# Mutations in a nanobody directed at an actinomycete SCP2 domain

The target was an SCP2 domain-containing protein from Actinomycetes, possibly represented here by a single domain. Its site combined aromatic and aliphatic side chains from helices, strands and loops with several charged residues, mostly acidic.

Target sequence: MQIPEFMSPDHVAQMNRLLADSVAVKKAAAAFGGTHSLTYRLDGAPSGVEYWTFEISPTGARFRLGPPATTPDATVSVDWTTMMRSARAEREGREVPAPDAQVSGDAAMMARLQEVVEIARTIATVDSRIPEV

Starting nanobody: EVQVVESGGGLVQPGGSLRLSCAASGFYPGLRKSIIAWYRQAPGNQHERVAIIYRGGSTSYPDSVKGRFTISRDNAKNTGYLQMNSLKSEDTAVYYCARRVRVFFYNVYKTYWGQGTQVTVSS

Predicted starting complex, target first:
Amino acid sequence: MQIPEFMSPDHVAQMNRLLADSVAVKKAAAAFGGTHSLTYRLDGAPSGVEYWTFEISPTGARFRLGPPATTPDATVSVDWTTMMRSARAEREGREVPAPDAQVSGDAAMMARLQEVVEIARTIATVDSRIPEV
Amino acid sequence: EVQVVESGGGLVQPGGSLRLSCAASGFYPGLRKSIIAWYRQAPGNQHERVAIIYRGGSTSYPDSVKGRFTISRDNAKNTGYLQMNSLKSEDTAVYYCARRVRVFFYNVYKTYWGQGTQVTVSS
């Protein structure tokens, strides 16, 4: 049985099922209030630029792949290779030097959204195949 | 806006001790449990990391200060500390505190820096 490629449609679908079933995520999303999103823009991917968007609404939270359909509250920009190395290091329990991410848009909202992102991170634990870089 | 402020620097004799503090303020989830690192820079040199304490509490030091410097934190006060013992003239530098907060599911960070505090080890 093959595990999904990192942040592929199958990987995202599996993460979203875990998020949708989580009481903790639903509670955090409802308490947050309103509809909001945070987009991660990854430069230098083999395909050029990749986008991952974390969306929150009164009913829960989920990821979407691809360019955001609406203007997100904030965008976190990071190098694709740095991101792959960071994901692999976390899986392996290692720290590697990584440059800071750049944040644009509503920085205060980005900070607030991290409350839900941190909960989602502990819930959406799905094995994946991370590119060697 | 997150702010990081160092204090506790000063003039000390060789063999002496100092404790530096790194107070953070402002709103960011996880700031109280952020990664705290101390760097130093002497004139004409690149900066050097001299201590780091990770979110889980593990620490790391370069050989130049291992056994003499100890990093710690008081999360309730949102403050990190660097205890510097057995100070040498080579430890003279401006010391900077960095607080690193996670901005994604993975170890991708935004770093907040203090403005630095001078430590001078001289007889």

All structures and binding changes were computational predictions, not laboratory measurements. Each mutant was built on and compared with the template, the best design up to that point. Numbering ran sequentially along each chain rather than by an antibody scheme, and all mutations were in the nanobody.

## Phe104Glu/Thr111Asn

In CDR3, Phe104 lay against target Tyr40, Trp52 and Met83, while Thr111 hydrogen-bonded to target Asp100. Once Phe104Glu/Thr111Asn was introduced, the nanobody became a far weaker predicted binder. No reliable complex emerged. A carboxylate among hydrophobic residues may have been costly, although the two mutations were not separated.

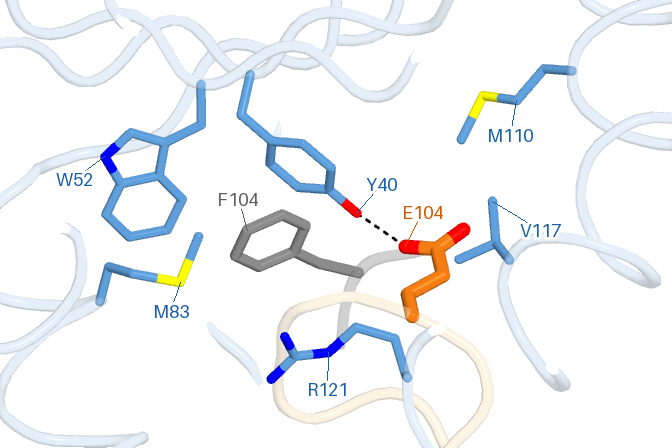
Phe104Glu near target Tyr40, Trp52 and Met83, with the old side chain gray, the new one orange and target residues blue. In every panel, a dashed line is a polar contact in that particular model; some don't hold up in repeat predictions, and the text doesn't count them.

## Phe104Gly

Phe104Gly removed the same ring from target Tyr40, Trp52 and Met83. Modelling placed this mutant above the template, which it replaced. Gly104 made a backbone hydrogen bond to target Gln114, the backbones of nanobody Val103 and Phe105 bonded to target Tyr40, and nanobody Tyr106 reached target Met7. Nanobody Asn107 lost a backbone bond to target Glu90. Small, flexible glycine probably let the loop settle, with Tyr106 lying against the ring's former partners.

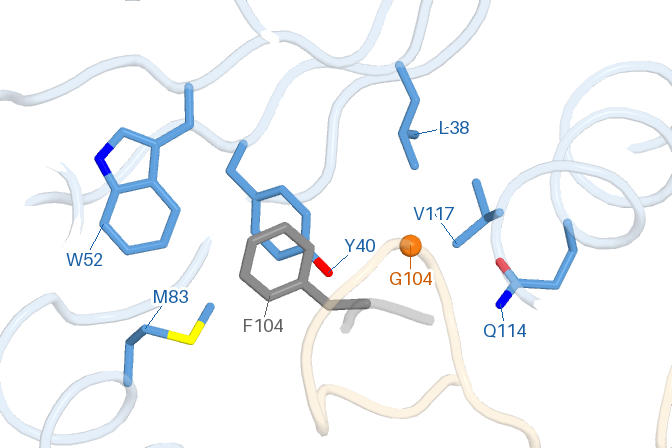
Phe104Gly beside target Tyr40, Trp52, Met83 and Gln114.

## Gly104Met/Tyr109Ile

This CDR3 pair replaced the glycine bonded to target Gln114 and a tyrosine resting on target Ala98. Predicted binding went down sharply. The nanobody could not be placed with confidence. Methionine may have crowded the loop, though Ile109 could also have contributed.

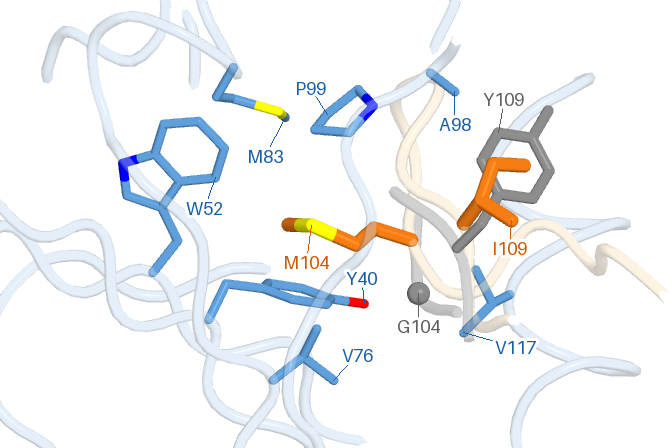
Gly104Met/Tyr109Ile with target Tyr40, Trp52, Met83 and Ala98.

## Val103Tyr

Nanobody Val103, in CDR3, touched target Val76, Val103 and Met110, and its backbone bonded to target Tyr40. Next to the template, Val103Tyr was predicted to bind far worse. Tyrosine kept these contacts except Val76. Elsewhere, nanobody Arg102 gained a salt bridge to target Glu90, and nanobody Asn107 a bond to the backbone of target Ser86. The aliphatic patch probably suited a compact side chain better than a phenol ring.

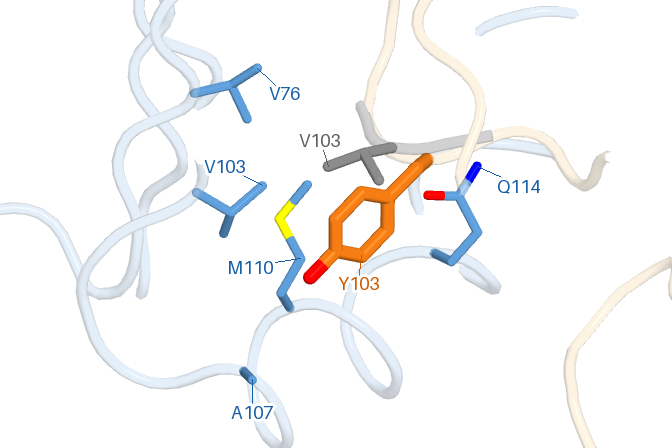
Val103Tyr among target Val76, Val103 and Met110.

## Gly104Phe/Tyr106Val

Gly104 bonded to target Gln114, and Tyr106 nestled among target Phe6, Met7, Tyr40, Trp52 and Met83. In the prediction, Gly104Phe/Tyr106Val seemed to hurt binding severely. The complex was left uncertain. Phenylalanine had already ranked below glycine at position 104, and valine was probably too short to fill the tyrosine's place.

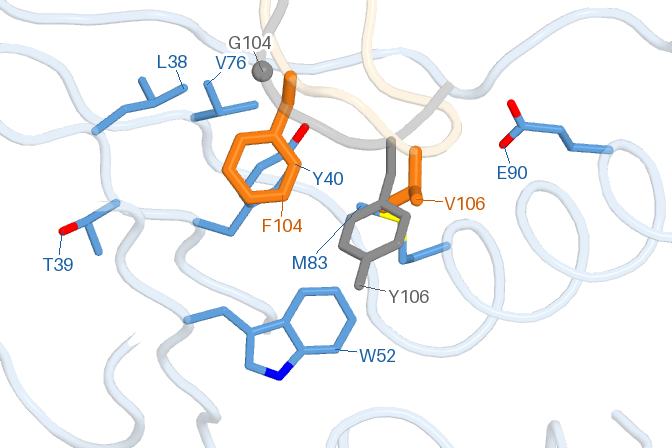
Gly104Phe/Tyr106Val laid onto the earlier design's pose, with target Tyr40, Trp52 and Met83.

## Phe105Leu

CDR3 Phe105 contacted target Phe63, Val117, Ala120, Arg121 and Ala124. With Phe105Leu introduced, the nanobody became a weaker predicted binder. Leucine kept the backbone bonds to target Tyr40 and Arg121 but missed both alanines. Nanobody Val103 and Tyr106 lost their bonds to Tyr40, and Tyr106 exchanged target Met7 for Ala87. The larger ring apparently both filled its site and steadied its neighbours.

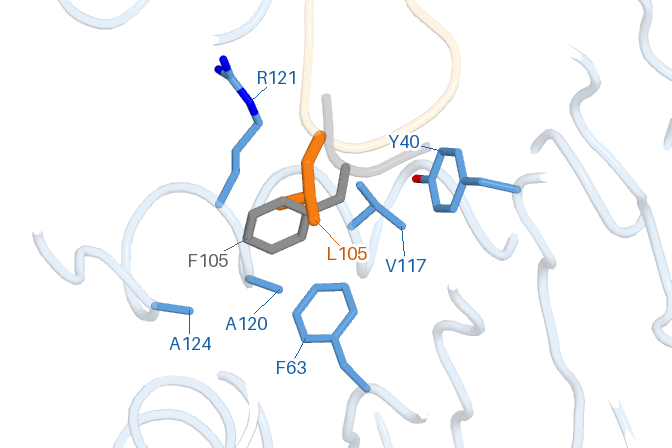
Phe105Leu with target Phe63, Val117, Ala120, Arg121 and Ala124.

## Tyr28Pro/Arg100Lys

CDR1 Tyr28 rested on target Ala111 and Gln114, while CDR3 Arg100 bonded to the backbone of target Ala98. Computation placed Tyr28Pro/Arg100Lys far below the template. Pro28 retained only Ala111, and Lys100 grazed target Asp100. Nanobody Pro29 lost target Gln114 and Glu115, although nanobody Leu31 reached Ala111. Consecutive prolines may have reshaped CDR1 against this helix, but neither mutation was tested alone.

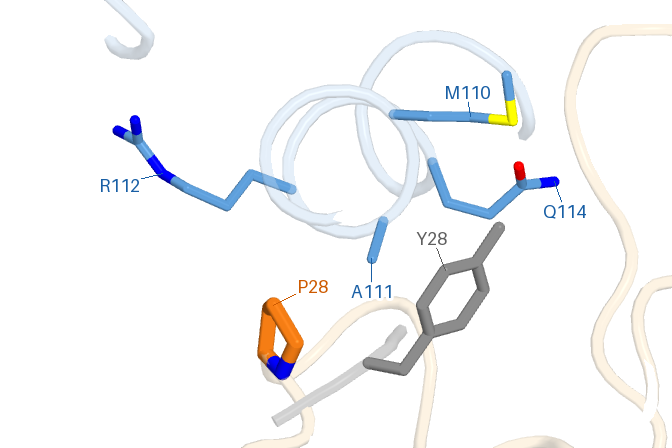
Tyr28Pro beside target Ala111 and Gln114.

## Arg100Ile/Arg102His/Tyr109His

In CDR3, Arg100 and Tyr109 contacted target Ala98, and Arg102 formed a salt bridge with target Glu118 while lying against target Arg121. With all three replaced, expected binding fell steeply. No dependable pose was obtained. Losing two positive charges near acidic target residues was one plausible cause.

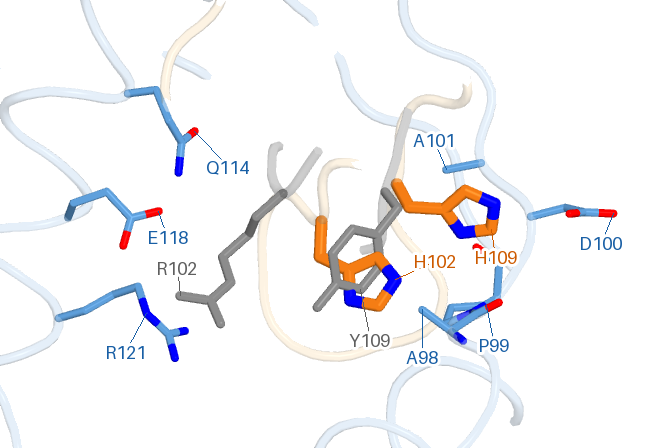
Arg102His and Tyr109His laid onto the earlier design's pose, with target Ala98, Glu118 and Arg121.

## Gly104Gln/Tyr106Ile

This mutant altered the glycine bonded to target Gln114 and the tyrosine in the target's cluster around Trp52. Relative to the template, it was predicted to bind much worse. Its placement was unresolved. Glutamine may have restricted the loop, and branched isoleucine probably could not reproduce the broad aromatic packing.

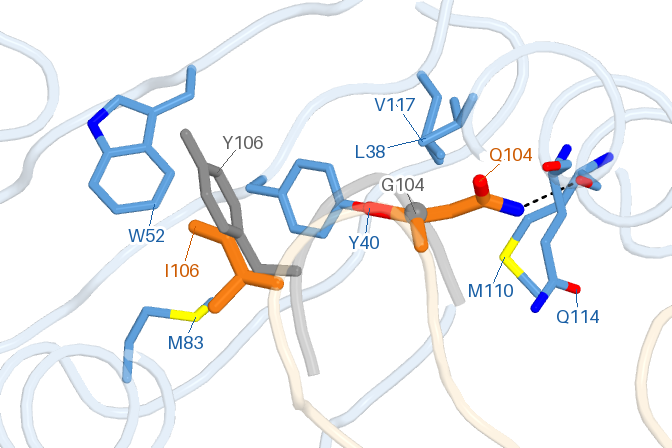
Gly104Gln/Tyr106Ile near target Tyr40, Trp52, Met83 and Gln114.

## Arg100Lys/Tyr109Asn

Arg100 bonded to the backbone of target Ala98, and Tyr109 leaned on the same residue. Arg100Lys/Tyr109Asn seemed to help modelled binding, and the mutant became the template. Lys100 formed a salt bridge with target Asp100. Asn109 bonded to the Ala98 backbone, while its own backbone paired with target Pro99 and Ala101. Nanobody Arg102 switched from target Glu118 to Glu90, and nanobody Lys110 reached target Val103. Together, the mutations probably complemented this target loop's charge and backbone better.

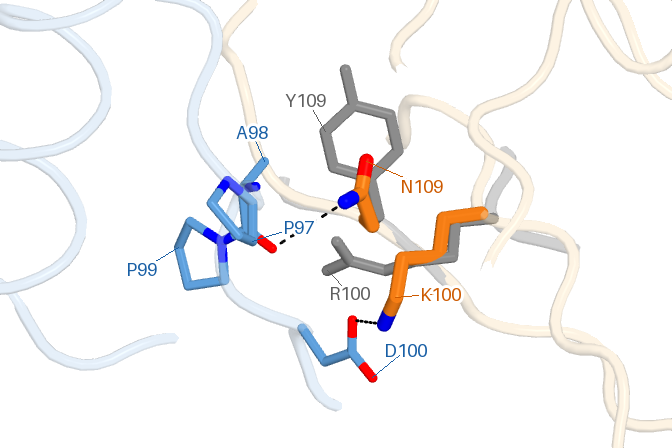
Arg100Lys/Tyr109Asn along target Pro97, Ala98, Pro99 and Asp100.

## Phe27His/Arg55Tyr/Asn107Phe

CDR1 Phe27 touched target Ala111 and Glu115, CDR2 Arg55 brushed target Glu95, and CDR3 Asn107 met target Ser86 and Glu90. Once all three were mutated, the nanobody became a much weaker predicted binder. His27 bonded to Glu115, Tyr55 had no lasting contact, and nanobody Pro29 lost Ala111. Phe107 added packing against target Phe6, Met83 and Ala87. These mixed changes did not readily explain so large a decline.

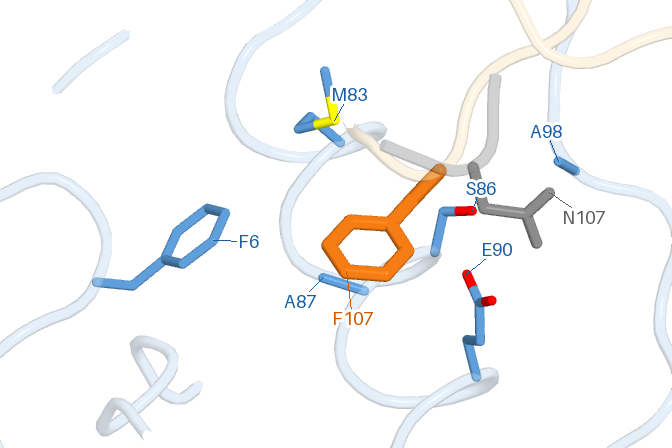
Asn107Phe with target Phe6, Met83, Ser86, Ala87 and Glu90.

## Tyr54Thr/Gly56Arg/Thr111Val

In CDR2, Tyr54 lay along target Glu95, Val96 and Pro97, and the Gly56 backbone bonded to Glu95. CDR3 Thr111 bonded to target Asp100. Prediction placed the triple mutant above the template, and it was carried forward. Thr54 hydrogen-bonded to Glu95, which Arg56 only skimmed. Val111 packed against Asp100, as did nanobody Lys100 and Asn109, the latter also gaining a hydrogen bond to it. A closer fit to the acidic loop was the likely benefit, though no single mutation could be credited.

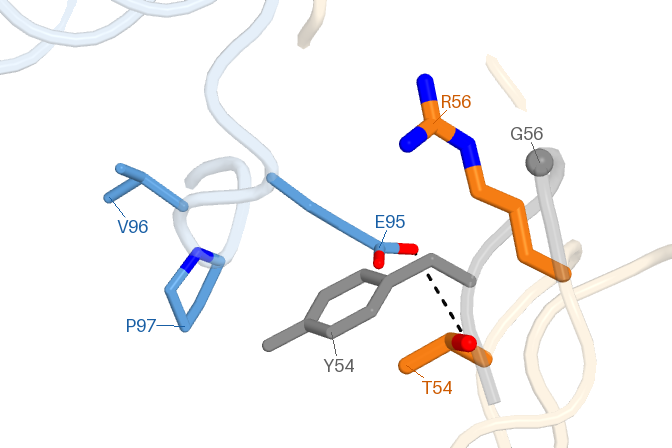
Tyr54Thr and Gly56Arg beside target Glu95, Val96 and Pro97.

## Gly104Arg/Asn107Phe/Val111Ala

The backbones of Gly104 and Asn107 bonded to target Gln114 and Ser86, respectively, and Val111 touched target Asp100. With these CDR3 residues mutated, computed binding dropped greatly. The nanobody docked differently: Phe107 took over much of the surface previously held by nanobody Phe105 and Tyr106, Arg104 scarcely reached the target, and Ala111 lost steady contact. The added bulk may have disrupted the loop's seating.

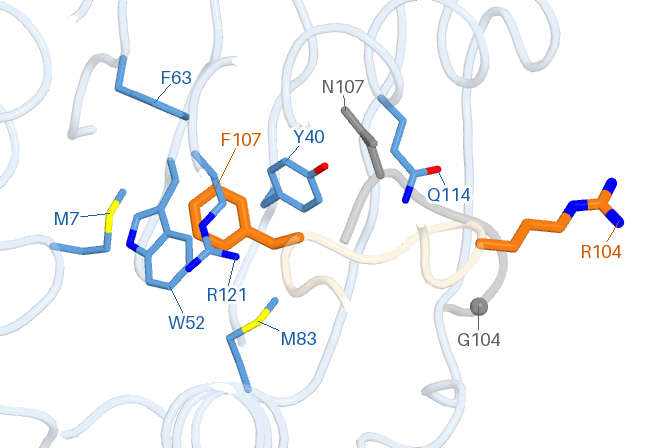
Gly104Arg and Asn107Phe near target Tyr40, Trp52, Phe63 and Gln114, with the old binder laid onto the new pose.

## Arg102Tyr

CDR3 Arg102 formed a salt bridge with target Glu90 and lay against the like-charged target Arg121. Compared with the template, Arg102Tyr was predicted to bind far worse. No trustworthy arrangement resulted. Neutral tyrosine could not form the salt bridge, which presumably mattered more than any repulsion from Arg121.

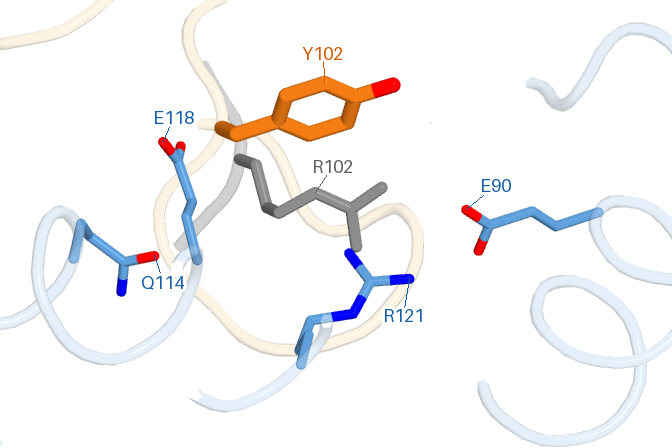
Arg102Tyr with target Glu90, Glu118 and Arg121.

## Pro29Arg/Thr54Tyr

CDR1 Pro29 sat against target Ala111, Gln114 and Glu115, and CDR2 Thr54 bonded to target Glu95. Pro29Arg/Thr54Tyr appeared to harm predicted binding greatly. Arg29 made only marginal contact with Glu115, and Tyr54 touched target Glu95 and Pro97 without the hydrogen bond. Nanobody Phe27 and Asn109 lost target Glu115 and Asp100, respectively. The fit probably loosened at both the helix and the acidic loop, with each mutation's share unknown.

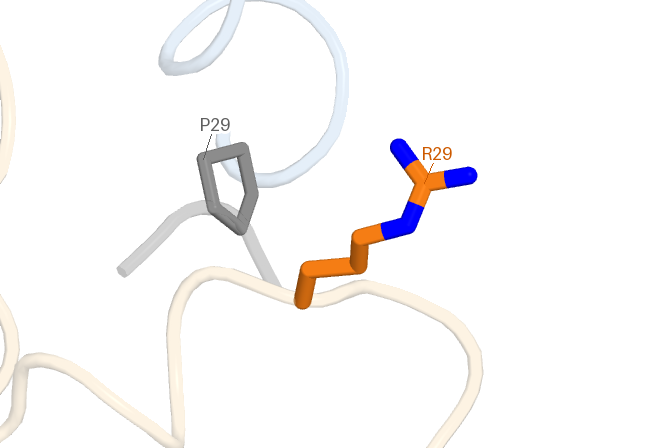
Pro29Arg with the old binder laid onto the new pose and no target residue close enough to draw.

## The Tyr54Thr/Gly56Arg/Arg100Lys/Phe104Gly/Tyr109Asn/Thr111Val design

The best design carried these six mutations. It ranked far above the starting nanobody in predicted binding, with a confidently modelled interface.

Final sequence: EVQVVESGGGLVQPGGSLRLSCAASGFYPGLRKSIIAWYRQAPGNQHERVAIITRRGSTSYPDSVKGRFTISRDNAKNTGYLQMNSLKSEDTAVYYCARKVRVGFYNVNKVYWGQGTQVTVSS

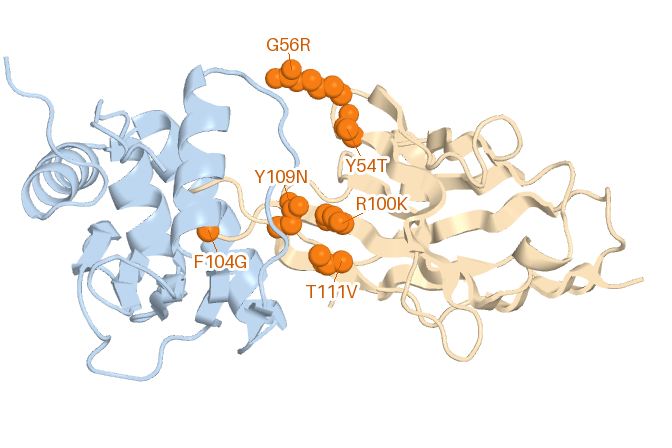
The whole final complex, with the target pale blue, the nanobody pale orange and side chains differing from the start as orange spheres.

The predictions favored an interface carried by CDR3: compact Val103, flexible Gly104, and aromatic rings at 105 and 106 facing the hydrophobic surfaces around target Phe63 and Trp52. They also favored cationic Lys100 and Arg102 opposite target carboxylates and, within combined mutations, small polar Thr54 and Asn109 along the target's acidic loop. In CDR1, Phe27, Tyr28 and Pro29 covered the helix around target Gln114.

Single mutants argued against a bulky ring at nanobody position 103 or 104, leucine at 105 and tyrosine at 102. Less directly, combined mutants argued against other long side chains at 104, aliphatic replacements at 106, phenylalanine at 107 and disturbing CDR1.